# Reading a nanobody interface on toxin CcdB

The target was toxin CcdB from Sphingomonadales: MARFGVYLLPNGGLVLDCQSDHVDNVGTRLVVPLLPPDDMPAGLPALHPCFDIEGKRLMMATHLAGAVHSRLLKQPVSMLHHHQDRIMRALDILLTGF

The starting binder was a nanobody (VHH) of 121 residues: EVQLVESGGGLVQPGGSLRLSCAASGSIFRISFLAWYRQAPGKGRELVAGITPGGVKVYADSVKGRFTISRDNAKNTLYLQMNSLRPEDTAVYYCAFFLMNFATWEDYDYWGQGTLVTVSS

## The site

The site was a largely nonpolar surface of CcdB, built from strands and the loops bearing Asn11, Pro36, Glu54 and Leu64. Residues are numbered sequentially along each chain, without an antibody numbering scheme.

All three binding loops of the nanobody took part. In CDR1, Phe33 lay against target Leu8 and Gly12. In CDR2, Val56 met target Leu14, Glu54 and Lys56, while Val58 met target Leu8. In CDR3, Phe98, Met100 and Asp107 gathered around target Asn11, Phe102 covered a patch that included target Val15 and Leu35, and Trp105 rested on target Gly66 and Val68.

Each round altered the running best and was compared with it. All structures and effects described here came from computation, not from experiment.

## The CDR3 loop

Round 1 combined Phe98Leu and Leu99Ile, and was predicted to give a better binder. Leu98 lay against target Asn11, as the phenylalanine had, and Ile99 grazed that residue, whereas Leu99 had made no steady contact. Binder Val56 also gained a contact with target Ile53. Aliphatic side chains may have fitted more comfortably around the asparagine, but neither change could be credited alone. Both were carried forward.

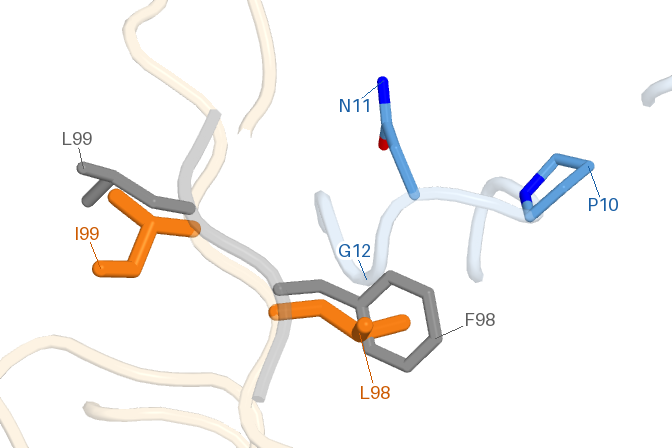
Phe98Leu and Leu99Ile beside target Pro10, Asn11 and Gly12, with old side chains in gray, new ones in orange and target residues in blue. Each close-up shows one of several predicted models, with close polar atoms joined by dashes; a bond that most other predictions lack is treated as absent in the text.

Round 2 tried Phe102Tyr, whose predicted binding was about level with the running best. The tyrosine kept the contacts with target Pro33 and Leu35, gave up Gly13 and Val15, and reached Leu64. Binder Trp105 meanwhile picked up target Val31. The patch apparently accepted a hydroxyl on the ring, with gains and losses roughly cancelling. Phe102 stayed.

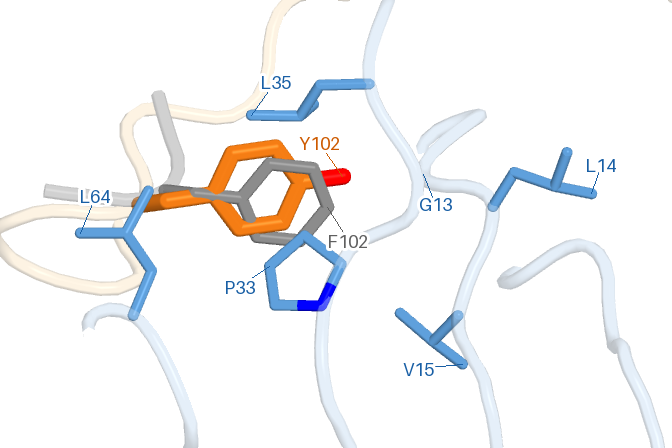
Phe102Tyr with target Gly13, Leu14, Val15, Pro33, Leu35 and Leu64.

## CDR1 and CDR2 around target Leu8 and Pro36

The Pro53Tyr variant of round 3 was expected to bind far less tightly than the running best. Binder Pro53 had only brushed target Pro36, and the variant could not be placed reliably on the target. So small a contact hardly explained the loss. Proline restricts the backbone, however, and may have held CDR2 in a useful shape.

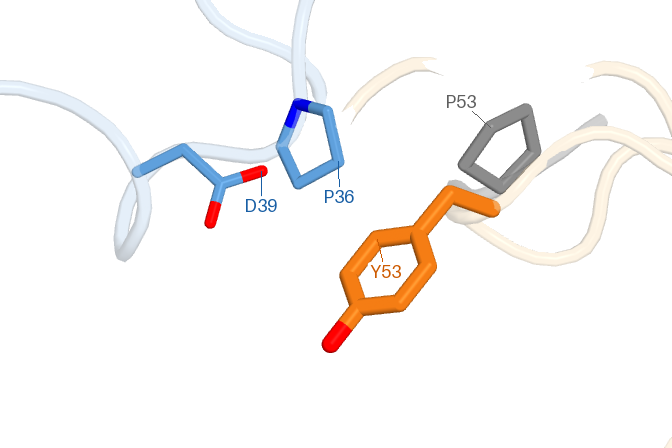
Pro53Tyr near target Pro36 and Asp39.

In round 4, modelling suggested that Phe33Tyr with Thr52Ile greatly hindered recognition. Binder Phe33 had rested on target Leu8 and Gly12, with Thr52 just reaching Leu8, and no dependable binding arrangement emerged once both were replaced. One change added a hydroxyl near a nonpolar surface, and the other exchanged a hydroxyl for more hydrocarbon. Either could have been responsible.

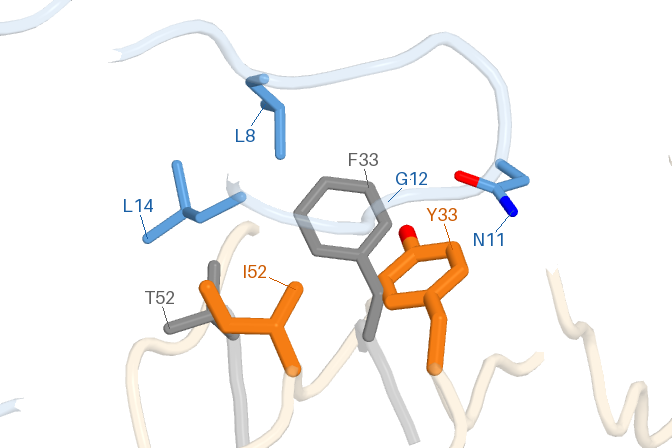
Phe33Tyr and Thr52Ile with target Leu8, Asn11, Gly12 and Leu14.

Round 5 introduced Val58Tyr, which fell far below the running best in predicted binding. The binder's valine had sat against target Leu8, a natural pairing of aliphatic groups. With tyrosine, the position of the nanobody became uncertain, perhaps because the long, rigid side chain needed more room than was available.

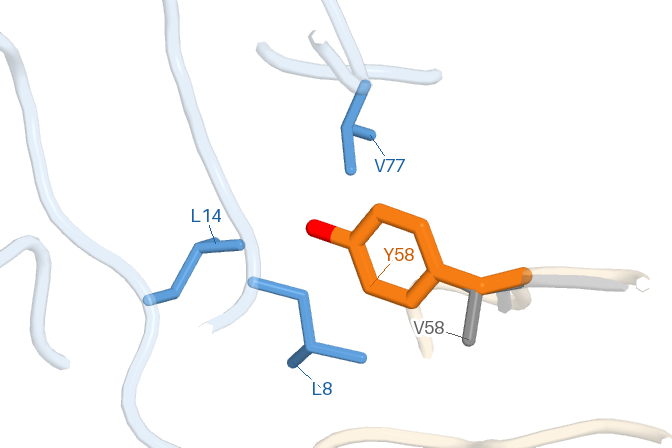
Val58Tyr laid onto the earlier design's pose, with target Leu8, Leu14 and Val77.

Phe33Ala, in round 6, was predicted to make a much worse binder. A methyl group replaced the ring that had covered target Leu8 and Gly12, and no convincing complex was found. Glycine has no side chain and leaves a surface on which a flat ring can lie closely. Alanine was probably too short to cover it.

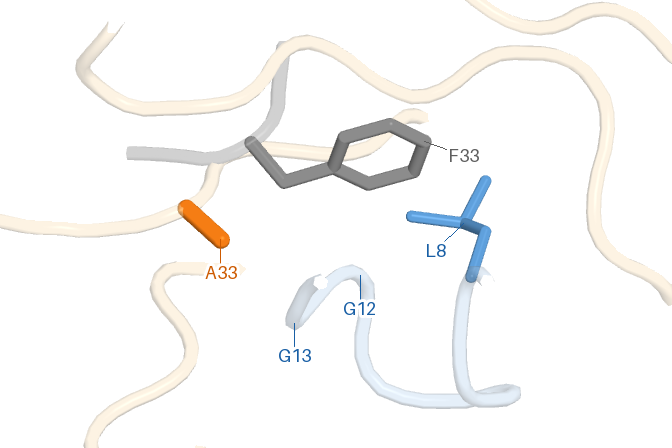
Phe33Ala with target Leu8, Gly12 and Gly13.

Round 7 brought Gly54Trp, and the computed binding was much looser than that of the running best. Binder Gly54 had lightly touched target Pro36, Lys56 and Leu58, whereas the tryptophan variant had no trustworthy placement. The glycine may have allowed a close approach, or a backbone turn that other residues adopt poorly.

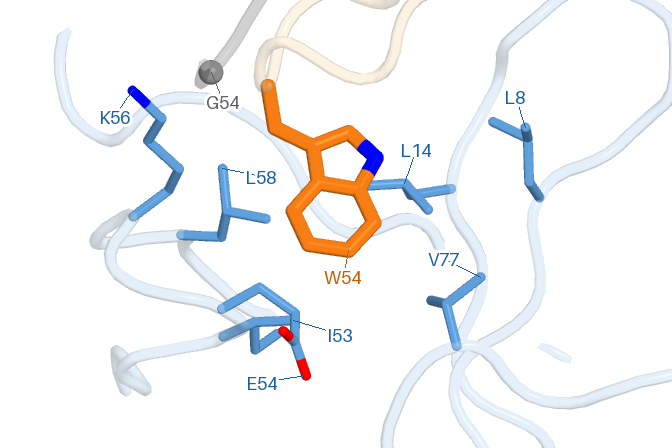
Gly54Trp with target Leu8, Leu14, Ile53, Glu54, Lys56, Leu58 and Val77.

Round 8's Pro53Trp variant was expected to hold the target far less tightly. Yet the tryptophan made a fuller contact with target Pro36 than the proline had, and formed a hydrogen bond to target Asp39. These gains did not explain the outcome. As with tyrosine, the cost may have lain in losing the proline's control of the loop.

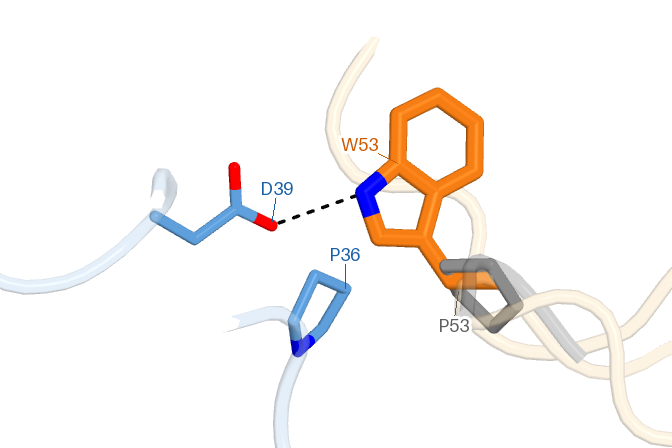
Pro53Trp with target Pro36 and Asp39.

## The Val15–Leu35 patch and the CDR2 flank

For round 9, the model suggested that Phe102Ile severely impaired recognition. The phenylalanine had spanned target Gly13, Val15, Pro33 and Leu35, and with isoleucine the complex could not be modelled with confidence. Since tyrosine had been tolerated, the patch seemed to need the reach and flat face of an aromatic ring. Being hydrophobic was apparently not enough.

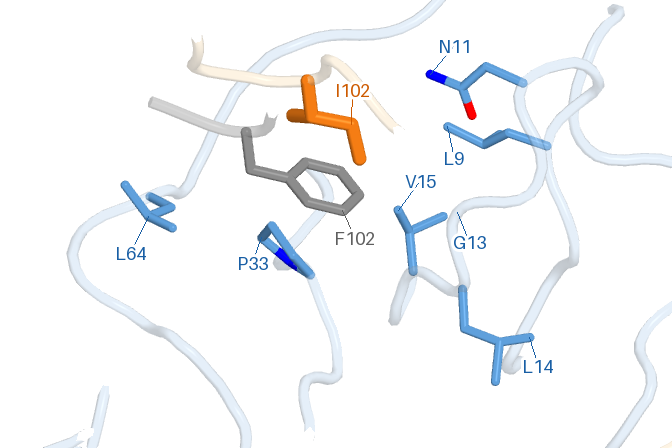
Phe102Ile with target Leu9, Asn11, Gly13, Leu14, Val15, Pro33 and Leu64.

Round 10 tested Val58Trp, which trailed the running best by a wide margin in the predictions. The valine's compact contact with target Leu8 gave way to an uncertain placement of the whole binder. Tryptophan thus behaved like tyrosine, supporting the inference that this position had little room for a large ring.

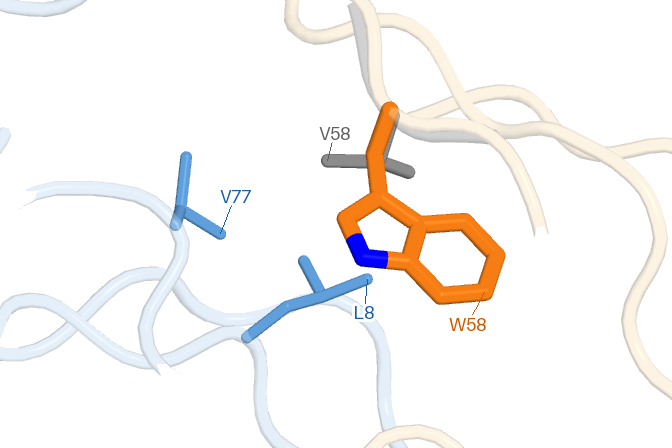
Val58Trp laid onto the earlier design's pose, with target Leu8 and Val77.

Round 11 paired Phe102His with Ala103Pro and gave what was predicted to be a much poorer binder. Phe102 had covered the nonpolar patch and Ala103 had grazed target Leu64, but the variant found no reliable fit. Histidine is smaller and more polar than phenylalanine, while proline could have bent CDR3. The two effects could not be separated.

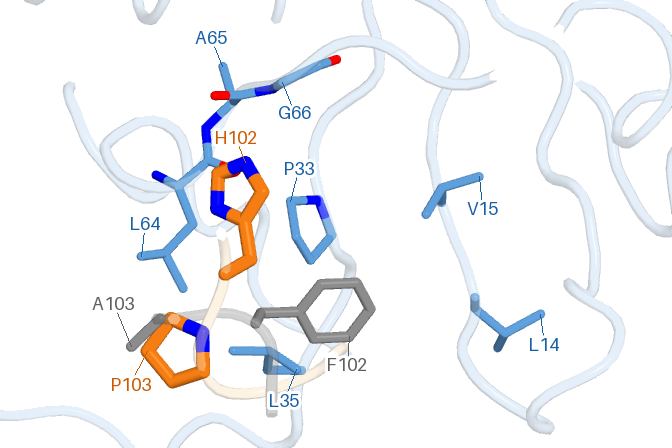
Phe102His and Ala103Pro with target Leu14, Val15, Pro33, Leu35, Leu64, Ala65 and Gly66.

With Gly54Leu in round 12, modelled binding was far looser than for the running best. The glycine's glancing contacts with target Pro36, Lys56 and Leu58 were replaced by no well-defined arrangement. Leucine is smaller and more flexible than tryptophan, so the similar result suggested that even moderate bulk, or the loss of glycine's backbone freedom, was costly.

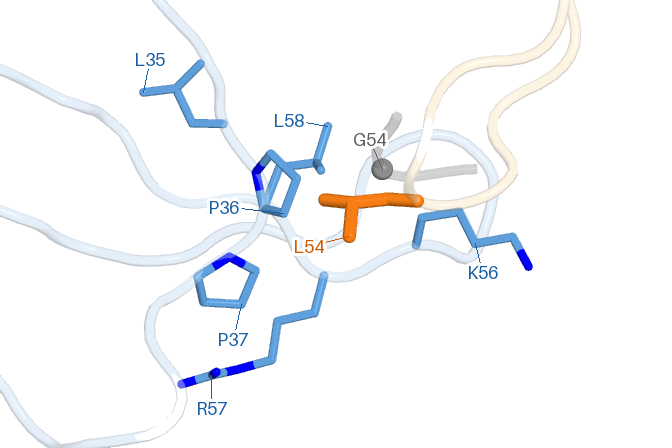
Gly54Leu laid onto the earlier design's pose, with target Leu35, Pro36, Pro37, Lys56, Arg57 and Leu58.

## Target Asn11 and the neighbouring strands

The Asp107Glu variant of round 13 was expected to bind more tightly than the running best. Like the aspartate, Glu107 lay against target Asn11 and formed a hydrogen bond to it, while binder Val56 lost its contact with target Ile53. The contacts alone did not explain the gain, although the extra methylene may have let the carboxylate meet the asparagine with less strain. Glu107 was carried forward.

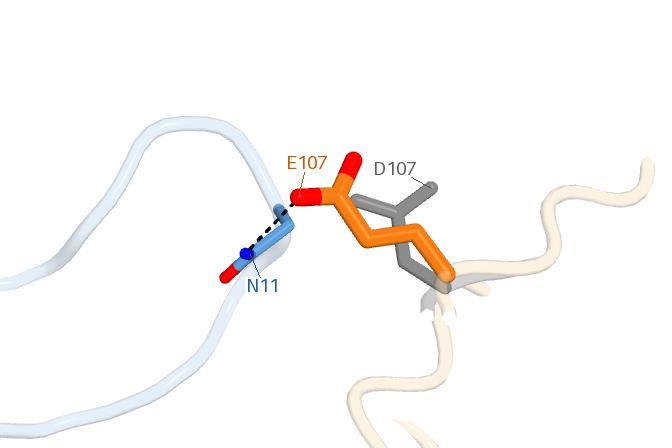
Asp107Glu beside target Asn11.

In round 14, the calculations suggested that Val56Met strongly hindered recognition. The binder's valine had lain against target Glu54 and Lys56. Methionine kept Glu54 and reached Leu14, but lost Lys56. A short, branched side chain may have suited this surface better than a long, flexible one, though the exchange of contacts hardly accounted for so large a drop.

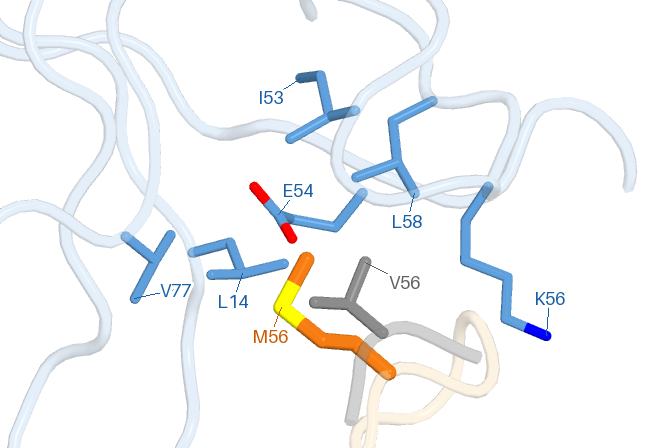
Val56Met with target Leu14, Ile53, Glu54, Lys56, Leu58 and Val77.

Round 15 made the change Pro53Thr, which stood far below the running best in predicted binding. Threonine settled against target Pro36, which the proline had only skimmed, so again a fuller contact accompanied a worse result. Because threonine is small, bulk could not explain all the losses at this position. A backbone role for proline fitted them better.

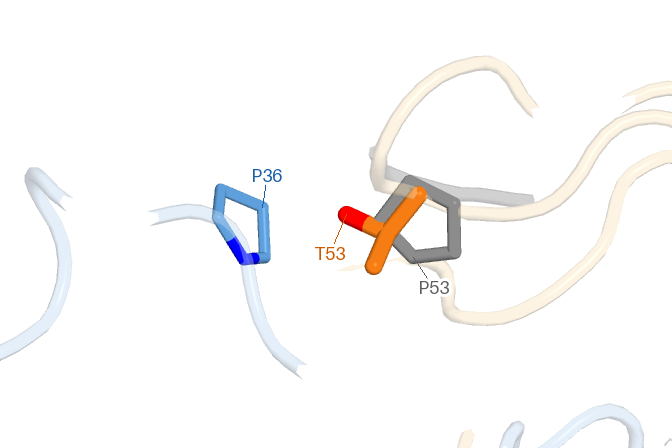
Pro53Thr beside target Pro36.

Round 16 combined Pro53Ala and Phe102Ile, and the prediction was for a far worse binder. The proline's light touch on target Pro36 and the ring's broad contact with the Val15–Leu35 patch were replaced together, and no credible complex resulted. Phe102Ile had already been damaging alone, so this round revealed little about alanine at binder position 53.

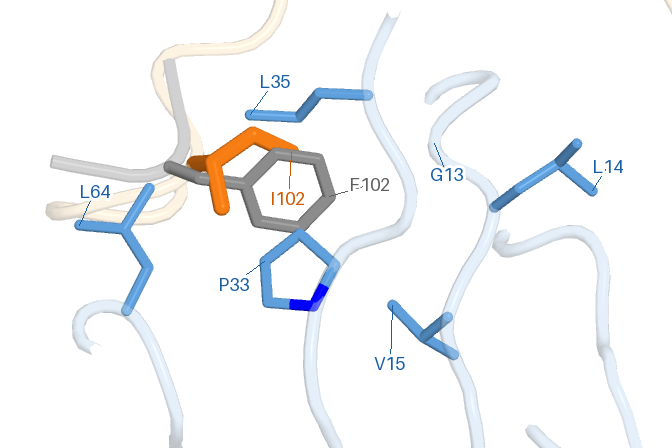
The Phe102Ile change of this pair, with target Gly13, Leu14, Val15, Pro33, Leu35 and Leu64.

Met100Ile, in round 17, was predicted to bind more tightly than the running best. Isoleucine lay against target Asn11, as methionine had. Elsewhere, binder Val58 lost target Leu8 and binder Trp105 lost target Gly66, so added contacts were not the explanation. The branched, less flexible side chain may have steadied CDR3 beside the asparagine. Ile100 was carried forward.

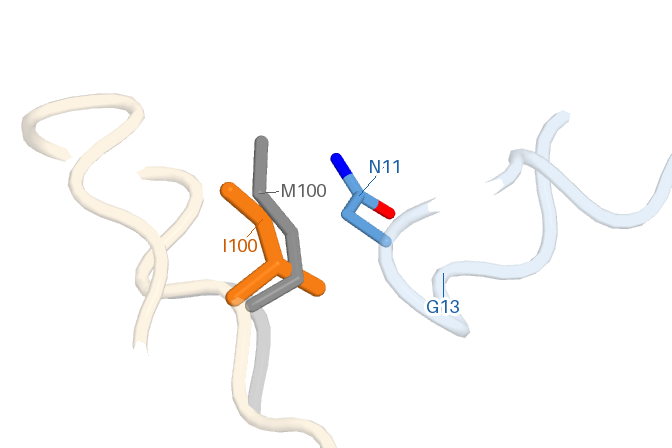
Met100Ile with target Asn11 and Gly13.

The Phe33Leu variant of round 18 was expected to bind much less tightly than the running best. The binder's ring had covered target Leu8 and Gly12, and with leucine the placement became unreliable. Leucine retained far more hydrophobic bulk than alanine, yet it too fared badly, which pointed to the ring's size and flat shape as the useful features.

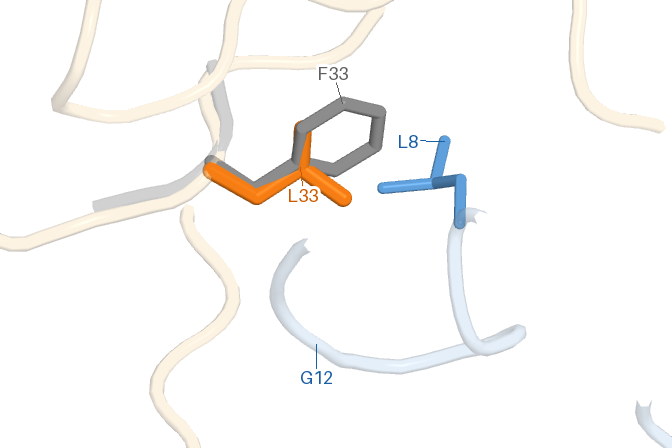
Phe33Leu with target Leu8 and Gly12.

## The whole complex

The best design overall came from round 17 and carried Phe98Leu, Leu99Ile, Met100Ile and Asp107Glu. It was predicted to bind far better than the starting nanobody, with a confidently modelled interface.

Its sequence was: EVQLVESGGGLVQPGGSLRLSCAASGSIFRISFLAWYRQAPGKGRELVAGITPGGVKVYADSVKGRFTISRDNAKNTLYLQMNSLRPEDTAVYYCAFLIINFATWEEYDYWGQGTLVTVSS

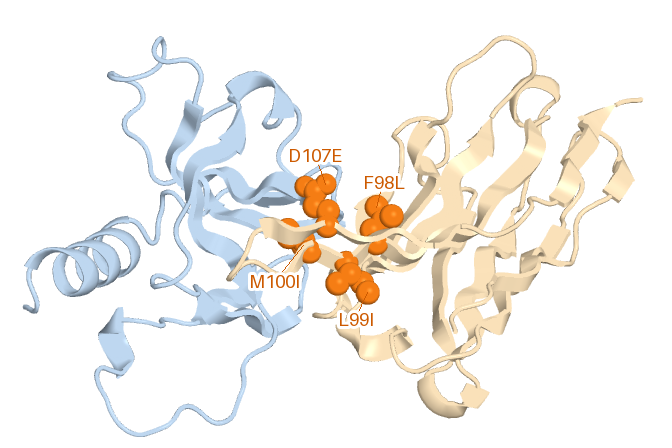
The whole final complex, with the target in pale blue, the binder in pale orange and the side chains that differ from the start as orange spheres.

## What CcdB wants from a binder

The predictions favored aromatic rings at binder positions 33 and 102. Phe33 covered target Leu8 and Gly12, where alanine and leucine were poor substitutes. Phe102 covered target Gly13, Val15, Pro33, Leu35 and Leu64, where tyrosine did about as well and isoleucine did not. Binder Trp105 added a contact with target Val68, but was never varied.

Every predicted gain came from conservative changes around target Asn11. The favored arrangement was aliphatic side chains at binder positions 98 to 100, with Leu98 and Ile99 tested only together, and a glutamate at 107 to form the hydrogen bond.

In CDR2, the predictions favored keeping Pro53 and Gly54, probably for loop shape and clearance. They also favored the compact valines, with binder Val56 against target Leu14, Glu54 and Lys56, and binder Val58 ending against target Val77. The changes to avoid were removing either aromatic anchor, replacing that proline or glycine, and enlarging the valines, even where a replacement appeared to offer new contacts.